# Shaping a nanobody against an Imm27 family immunity protein

The target was an Imm27 family immunity protein from Rufibacter sediminis, and the binder was a 115-residue nanobody. All structures and binding outcomes here are computer predictions, not measurements.

Target sequence: MRSLYKISLSGRMKLKKEEKELIGHWRVDGMLMKLDDVSQRIKELTESHLLKIATDESGWKVLYKDQEDGRFWELVYSESQMHGGGAPTLVHLSEAEAKESYMVVS

Starting nanobody: QVQLQESGGGLVQPGGSLRLSCAASGSISSILSTGWYRQPPGKQREWVATITRIGELYYADSVKGRFAISRDNAKNTVYLQMNDLKPEDTAVYYCNAFEPFDISWGQGTQVTVSS

Numbering runs sequentially along each chain, without an antibody scheme, and replacements always refer to the nanobody.

In the starting design, CDR3 placed Phe101 against target Ile42, Lys43, Leu75 and Pro88. Phe98 lay on target Trp26, Gly84 and Gly85, Ile103 met target Met33, and the Pro100 backbone hydrogen-bonded to target Tyr77.

The target's Gln81–Gly84 loop rested against nanobody Trp47, Thr52 and Tyr58, with Ser33, Tyr37 and Thr50 hydrogen-bonding to its backbone. Nanobody Leu32, Ser33 and Ile54 covered the target's Ser58–Trp60 loop. This design was the first reference, meaning the best so far, on which each variant was built and against which it was judged.

## Variant 1

The predicted binding outlook for p.Leu32Lys/p.Ile103Leu was negative. Lys32 kept contact with target Trp60 and hydrogen-bonded to the Gly59 backbone, where leucine had simply packed. Leu103 added target Trp26 to its Met33 contact, but Phe98 lost Trp26. The new hydrogen bond may not have repaid the cost of partly burying a charge.

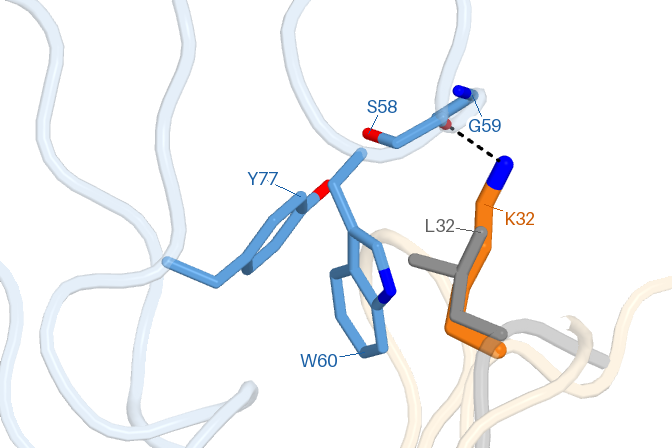
The p.Leu32Lys replacement near target Gly59 and Trp60, with the old side chain gray, the new one orange and target residues blue. In every panel, a dashed line is a polar contact in that particular model; the text counts only contacts that most of the models share.

## Variant 2

Think of p.Arg53Asn/p.Tyr58Val/p.Pro100Leu as a large downgrade to predicted binding. No reliable complex emerged. Arg53 had only grazed the target, but Tyr58 had covered target Gln81 and Met82, which valine would struggle to reach. Losing proline may also have loosened the CDR3 backbone that bonded to target Tyr77.

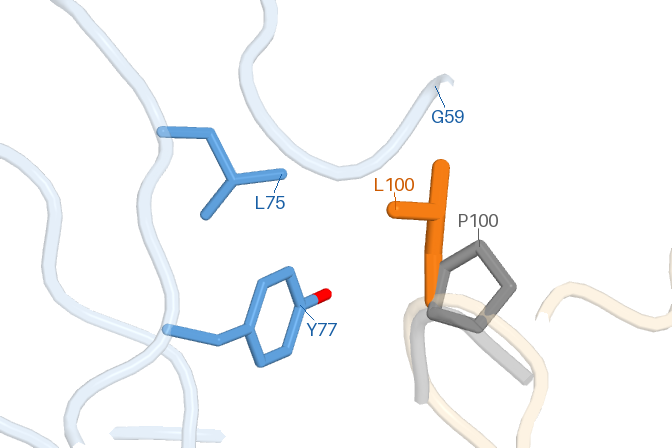
The p.Pro100Leu replacement near target Leu75 and Tyr77.

## Variant 3

On this target, p.Phe98Leu/p.Phe101Ile was a probable severe impairment to binding, with no dependable pose. Both replacements stayed hydrophobic but gave up flat rings, one lying on target Gly84 and Gly85, the other beside target Ile42 and Leu75. That suggested shape mattered as well as hydrophobicity.

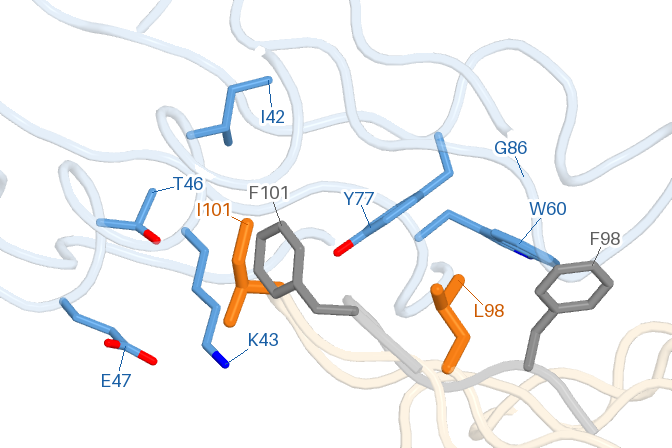
The p.Phe98Leu/p.Phe101Ile replacements among target Ile42, Lys43, Trp60 and Tyr77.

## Variant 4

For p.Leu32Trp/p.Ile54Tyr, the computed binding outlook was strongly negative, and the nanobody's placement became uncertain. Leu32 and Ile54 had fitted against the target's Ser58–Trp60 loop, where bulky aromatics may have lacked room.

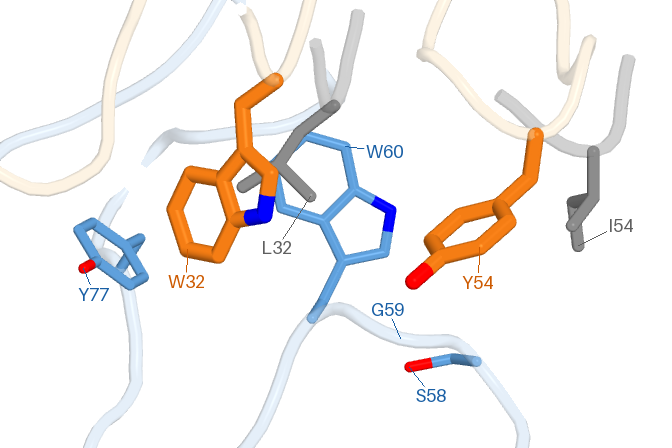
The p.Leu32Trp/p.Ile54Tyr replacements beside target Ser58, Gly59 and Trp60.

## Variant 5

The pair p.Asn96Gln/p.Asp102Glu was a predicted upgrade to binding and became the reference. Each lengthened a CDR3 side chain by a methylene. Gln96 just reached target Gly84, whereas asparagine had made no stable contact, and Glu102 lost aspartate's glancing contacts with target Trp26 and Met33.

These small changes hardly explained the gain, but the surrounding interface also shifted. Phe98 now met target Trp60 and Tyr77, Arg53 bonded to the target's Ser58 backbone, and Trp47 and Thr50 bonded to its Met82 backbone.

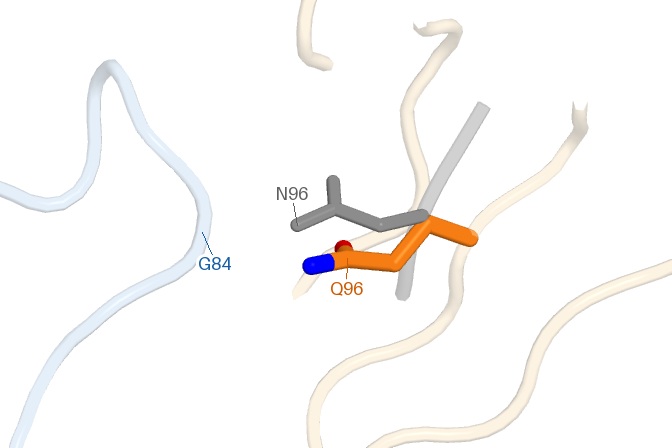
The p.Asn96Gln replacement near target Gly84.

## Variant 6

With p.Arg53Lys/p.Tyr58Ile/p.Phe98Trp, predicted binding was badly impaired. Trp98 kept phenylalanine's partners, but Lys53 lost the bond to target Ser58, and Ile58 left target Gln81 and Met82. Trp47 and Thr50 also let go of Met82, suggesting that the tyrosine had helped hold that loop against the nanobody.

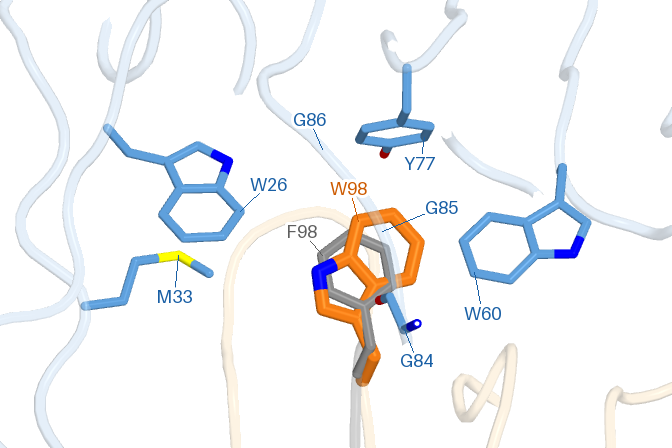
The p.Phe98Trp replacement among target Trp60, Tyr77, Gly84 and Gly85.

## Variant 7

The modelled outlook for p.Ser33Leu/p.Arg53Lys/p.Phe101Ser was much poorer binding, with no settled pose. Serine could hardly fill the hydrophobic site around target Ile42 and Leu75. Leu33 may also have crowded target Trp60, and Lys53 lacked the guanidinium of the arginine that had bonded to target Ser58.

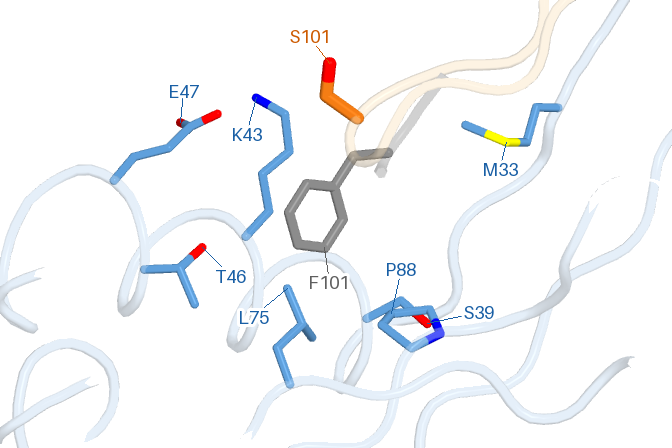
The p.Phe101Ser replacement, laid onto the reference pose, near target Lys43, Leu75 and Pro88.

## Variant 8

Think of p.Thr50Gln/p.Arg53Gly as a downgrade to expected binding. Gln50 leaned on target His83 and Gly84 instead of bonding to the Met82 backbone, and Gly53 lost target Ser58. Trp47 lost its own bond to Met82, while Tyr58 came away from the same loop. The longer glutamine may have pushed that loop aside.

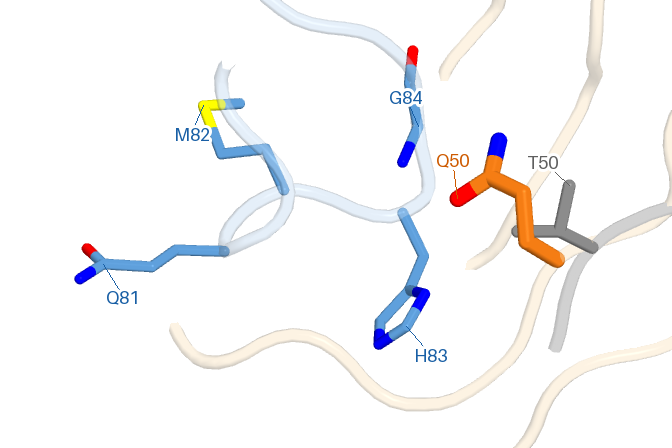
The p.Thr50Gln replacement against the target's Gln81–Gly84 loop.

## Variant 9

For p.Leu32Asn/p.Tyr58Asp/p.Phe101Val, the prediction was a severe impairment, with no trustworthy complex. Polar or shorter side chains replaced those covering target Trp60, Met82 and Leu75. The loss was probably one of packing, though it could not be assigned to a single site.

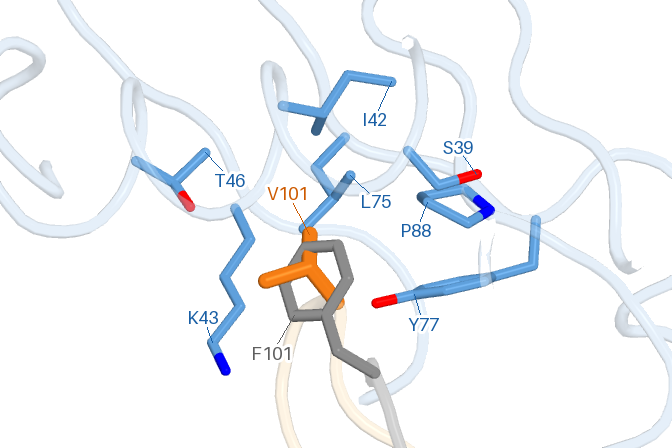
The p.Phe101Val replacement near target Ile42, Lys43, Leu75 and Pro88.

## Variant 10

The computed binding outlook for p.Thr50Arg/p.Phe101Glu was sharply negative, and the pose was unresolved. Arginine was probably too long for threonine's place beside the target's Met82 backbone. Glutamate might have paired with target Lys43, but would have brought a charge into otherwise largely nonpolar surroundings.

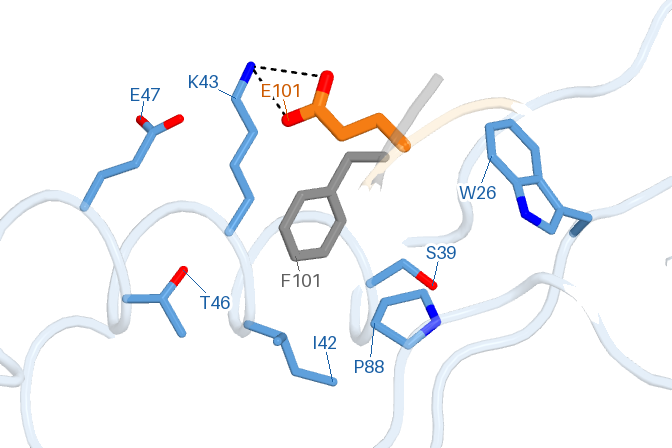
The p.Phe101Glu replacement near target Ile42, Lys43 and Pro88.

## Variant 11

The combination p.Leu32Tyr/p.Ser33Asp/p.Phe98Arg was a major downgrade to predicted binding, leaving no convincing placement. All three original residues had packed against target Trp60. Added bulk and charge around its indole ring probably disrupted that fit.

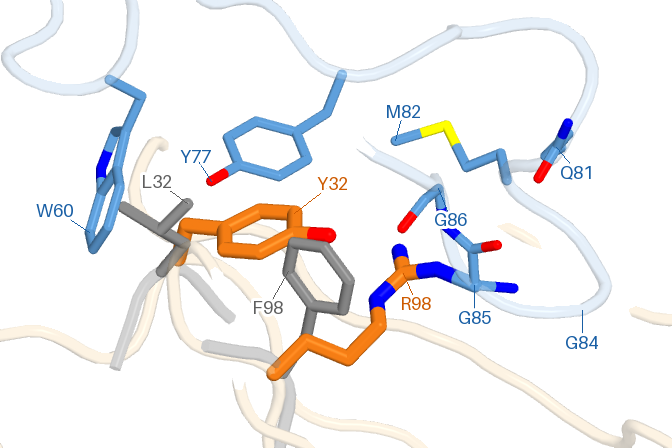
The p.Leu32Tyr/p.Phe98Arg replacements around target Trp60, Tyr77 and Gly84.

## Variant 12

On this surface, p.Ser33Asn/p.Arg53Tyr/p.Tyr58Ser was predicted to impair binding greatly, and no reliable pose remained. Serine was probably too short to cover target Gln81 and Met82. The other replacements enlarged the side chain against target Trp60 and removed the arginine that had bonded to target Ser58.

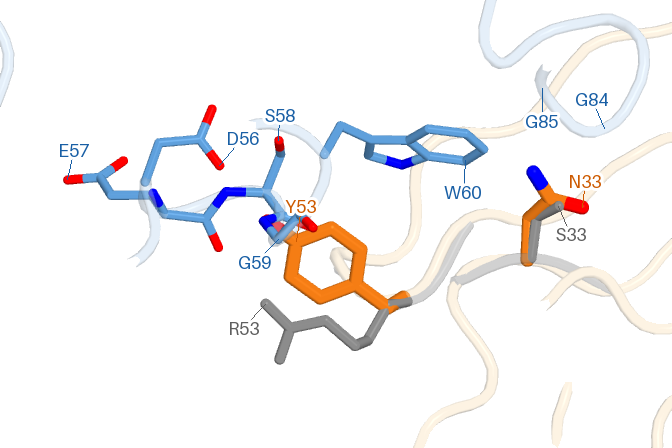
The p.Ser33Asn/p.Arg53Tyr replacements, laid onto the reference pose, near target Ser58, Gly59 and Trp60.

## Variant 13

The predicted binding outlook for p.Arg53Thr/p.Glu99Gln/p.Ile103Met was positive, and this variant became the reference. Thr53 only brushed target Ser58, so arginine's hydrogen bond was dispensable here. Position 99 made no lasting contact before or after, and Met103 kept target Trp26 while giving up Met33.

Elsewhere, Gln96 now bonded to the target's Gly84 backbone, Phe98 reached target Gly86 and Phe101 added target Leu35, while Thr50 loosened its hold. CDR3 may have seated better, although no single replacement could be credited.

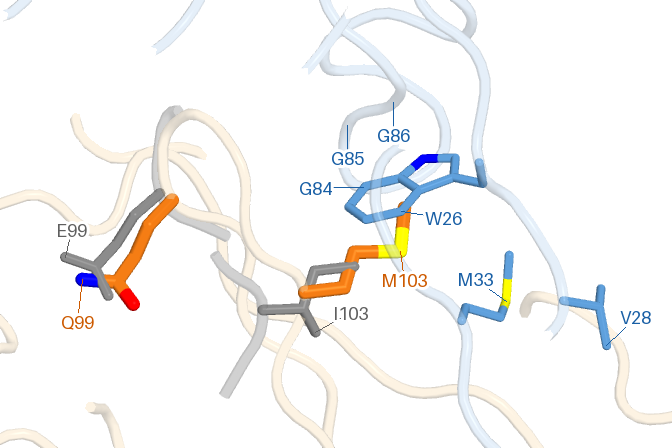
The p.Glu99Gln/p.Ile103Met replacements near target Trp26, Met33 and Gly85.

## Variant 14

Think of p.Thr53Arg/p.Ile54Thr/p.Gln96Asn as a steep downgrade to modelled binding. Arg53 found no steady partner, and Thr54 merely skimmed target Glu57 and Ser58, whereas isoleucine had packed on Ser58. Asn96 lost the bond to target Gly84, plausibly because its amide fell short.

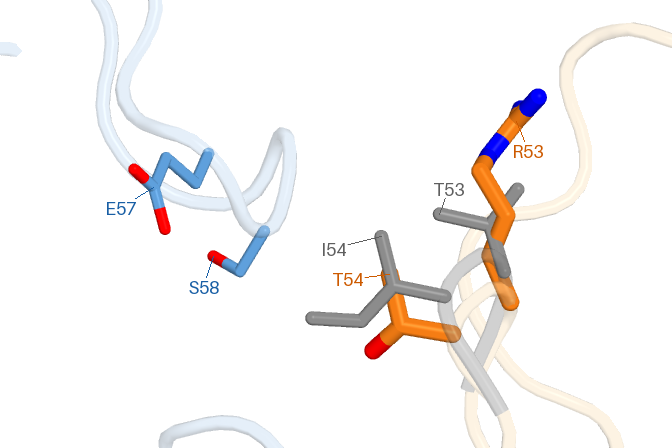
The p.Thr53Arg/p.Ile54Thr replacements beside target Glu57 and Ser58.

## Variant 15

With p.Thr50Ile/p.Phe101Leu, a severe impairment to binding was predicted, and the pose became unreliable. Isoleucine added bulk and removed a hydroxyl where Thr50 had lightly touched the target's Gln81–Gly84 loop. Leucine probably could not match phenylalanine's span across target Leu35, Ile42, Lys43, Leu75 and Pro88.

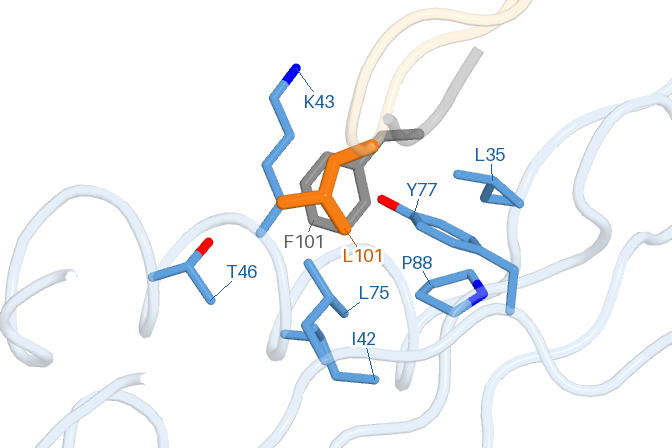
The p.Phe101Leu replacement among target Leu35, Ile42, Lys43, Leu75 and Pro88.

## Variant 16

For p.Thr53Arg/p.Glu102Asp/p.Met103Ile, all returns to starting residues, the computed binding outlook was negative. Arg53, like threonine, only grazed the target. Asp102 lost a faint contact with target Trp26, while Ile103 still packed there. The clearest change was indirect: Gln96 lost its bond to target Gly84, suggesting that this bond depended on how the surrounding loops sat.

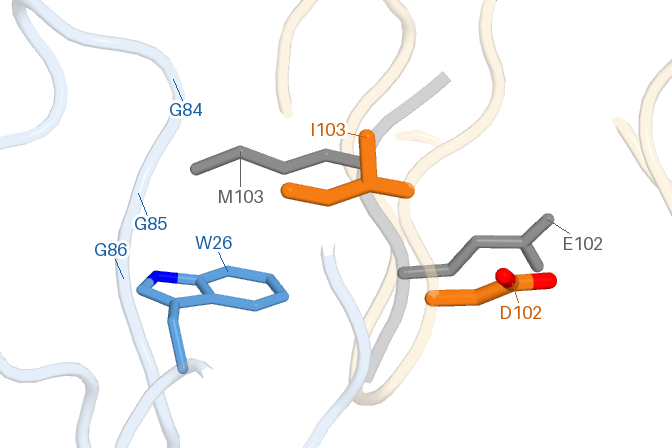
The p.Glu102Asp/p.Met103Ile replacements near target Trp26 and Gly85.

## Variant 17

The pair p.Thr52Ser/p.Met103Tyr was a large downgrade to predicted binding. Ser52 kept a light touch on target Trp60 but lost Gln81. Tyr103 abandoned target Trp26 for Met33 and Gly85, bonding to the Gly85 backbone. Meanwhile Leu32 lost target Gly59 and Phe98 lost target Gly86, so the new bond may have come at the expense of the wider fit.

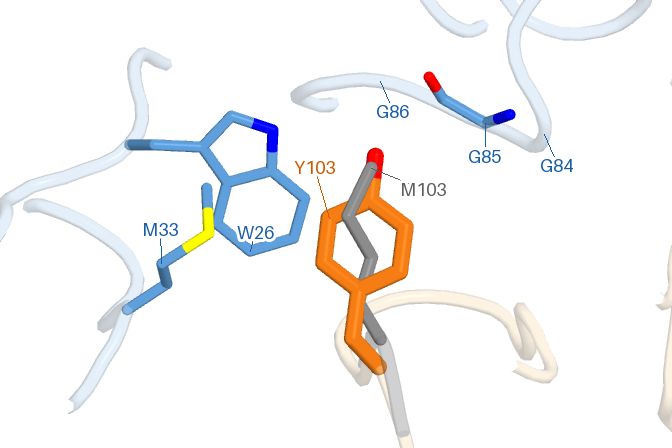
The p.Met103Tyr replacement near target Trp26, Met33 and Gly85.

## Variant 18

On this target, p.Leu32Ser/p.Thr50Leu/p.Phe101Ala was a probable severe impairment to binding, with no credible pose. Serine and alanine would have stripped away packing against target Trp60 and the Ile42 site, respectively, while Leu50 may have crowded the target's Gln81–Gly84 loop.

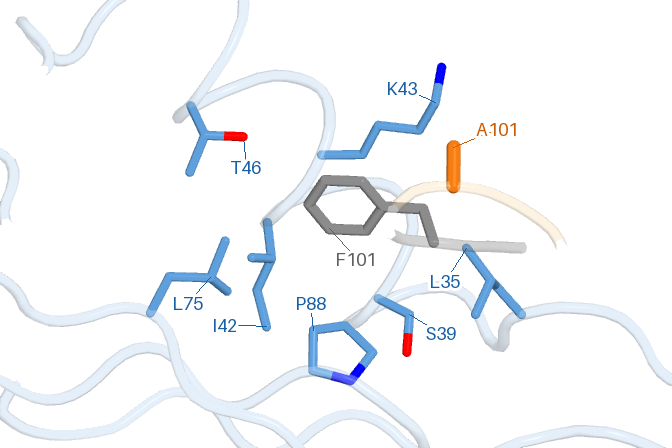
The p.Phe101Ala replacement, laid onto the reference pose, near target Leu35, Ile42, Leu75 and Pro88.

## Variant 19

The predicted binding outlook for p.Leu32Thr/p.Tyr58Val/p.Phe101Met was strongly negative, and the complex was poorly defined. Threonine and valine shortened the side chains that had met target Trp60 and Met82. Methionine offered hydrophobic length toward target Leu75, but lacked phenylalanine's rigid face.

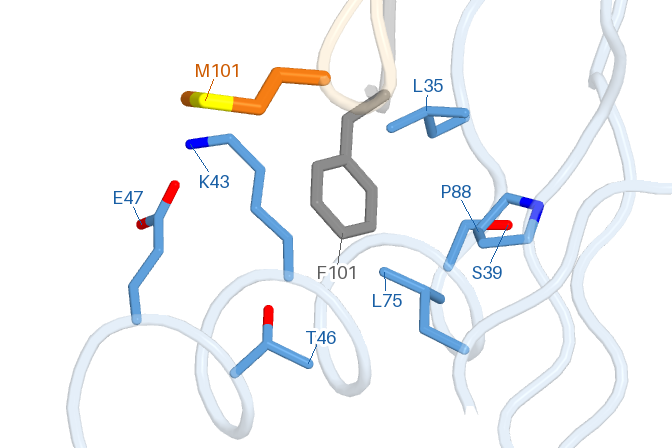
The p.Phe101Met replacement, laid onto the reference pose, near target Leu35, Lys43, Leu75 and Pro88.

## The final design

Variant 13 was the best overall, carrying p.Arg53Thr/p.Asn96Gln/p.Glu99Gln/p.Asp102Glu/p.Ile103Met. Its predicted binding was far better than that of the starting design, though the modelled interface was only moderately certain.

Final nanobody: QVQLQESGGGLVQPGGSLRLSCAASGSISSILSTGWYRQPPGKQREWVATITTIGELYYADSVKGRFAISRDNAKNTVYLQMNDLKPEDTAVYYCQAFQPFEMSWGQGTQVTVSS

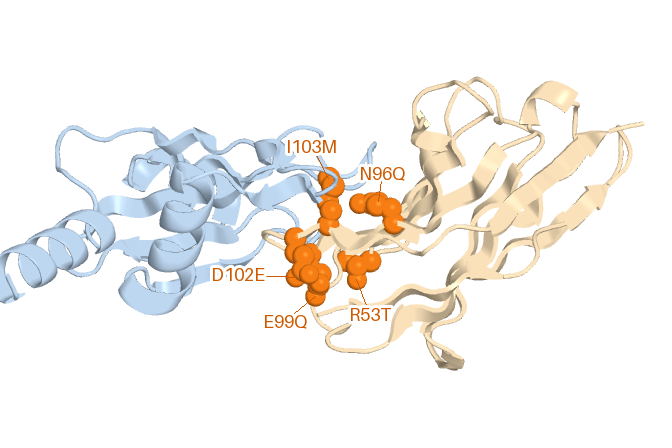
The whole final complex, with the target pale blue, the nanobody pale orange and side chains that differ from the start as orange spheres.

## What this target wants

The predictions favored an aromatic core in CDR3: Phe101 against target Leu35, Ile42, Lys43, Leu75 and Pro88, and Phe98 across target Trp60, Tyr77 and Gly84–Gly86. Every variant lacking Phe101 lost a reliable pose, although each carried other replacements too.

Along the target's Gln81–Gly84 loop, they favored the broad rings of Trp47 and Tyr58, a compact Thr50, and Tyr37 and Gln96 as partners for the backbone. Against its Ser58–Trp60 loop, they favored aliphatic Leu32 and Ile54 with a small Ser33. Flexible Met103 suited target Trp26, while Thr53, Gln99 and Glu102 belonged to the best combination despite little direct contact.

The predictions argued against shrinking the aromatic side chains, enlarging position 50, putting bulk or charge beside target Trp60, and trading established packing for an isolated hydrogen bond. Since replacements always came in groups, these preferences remain inferences about individual positions.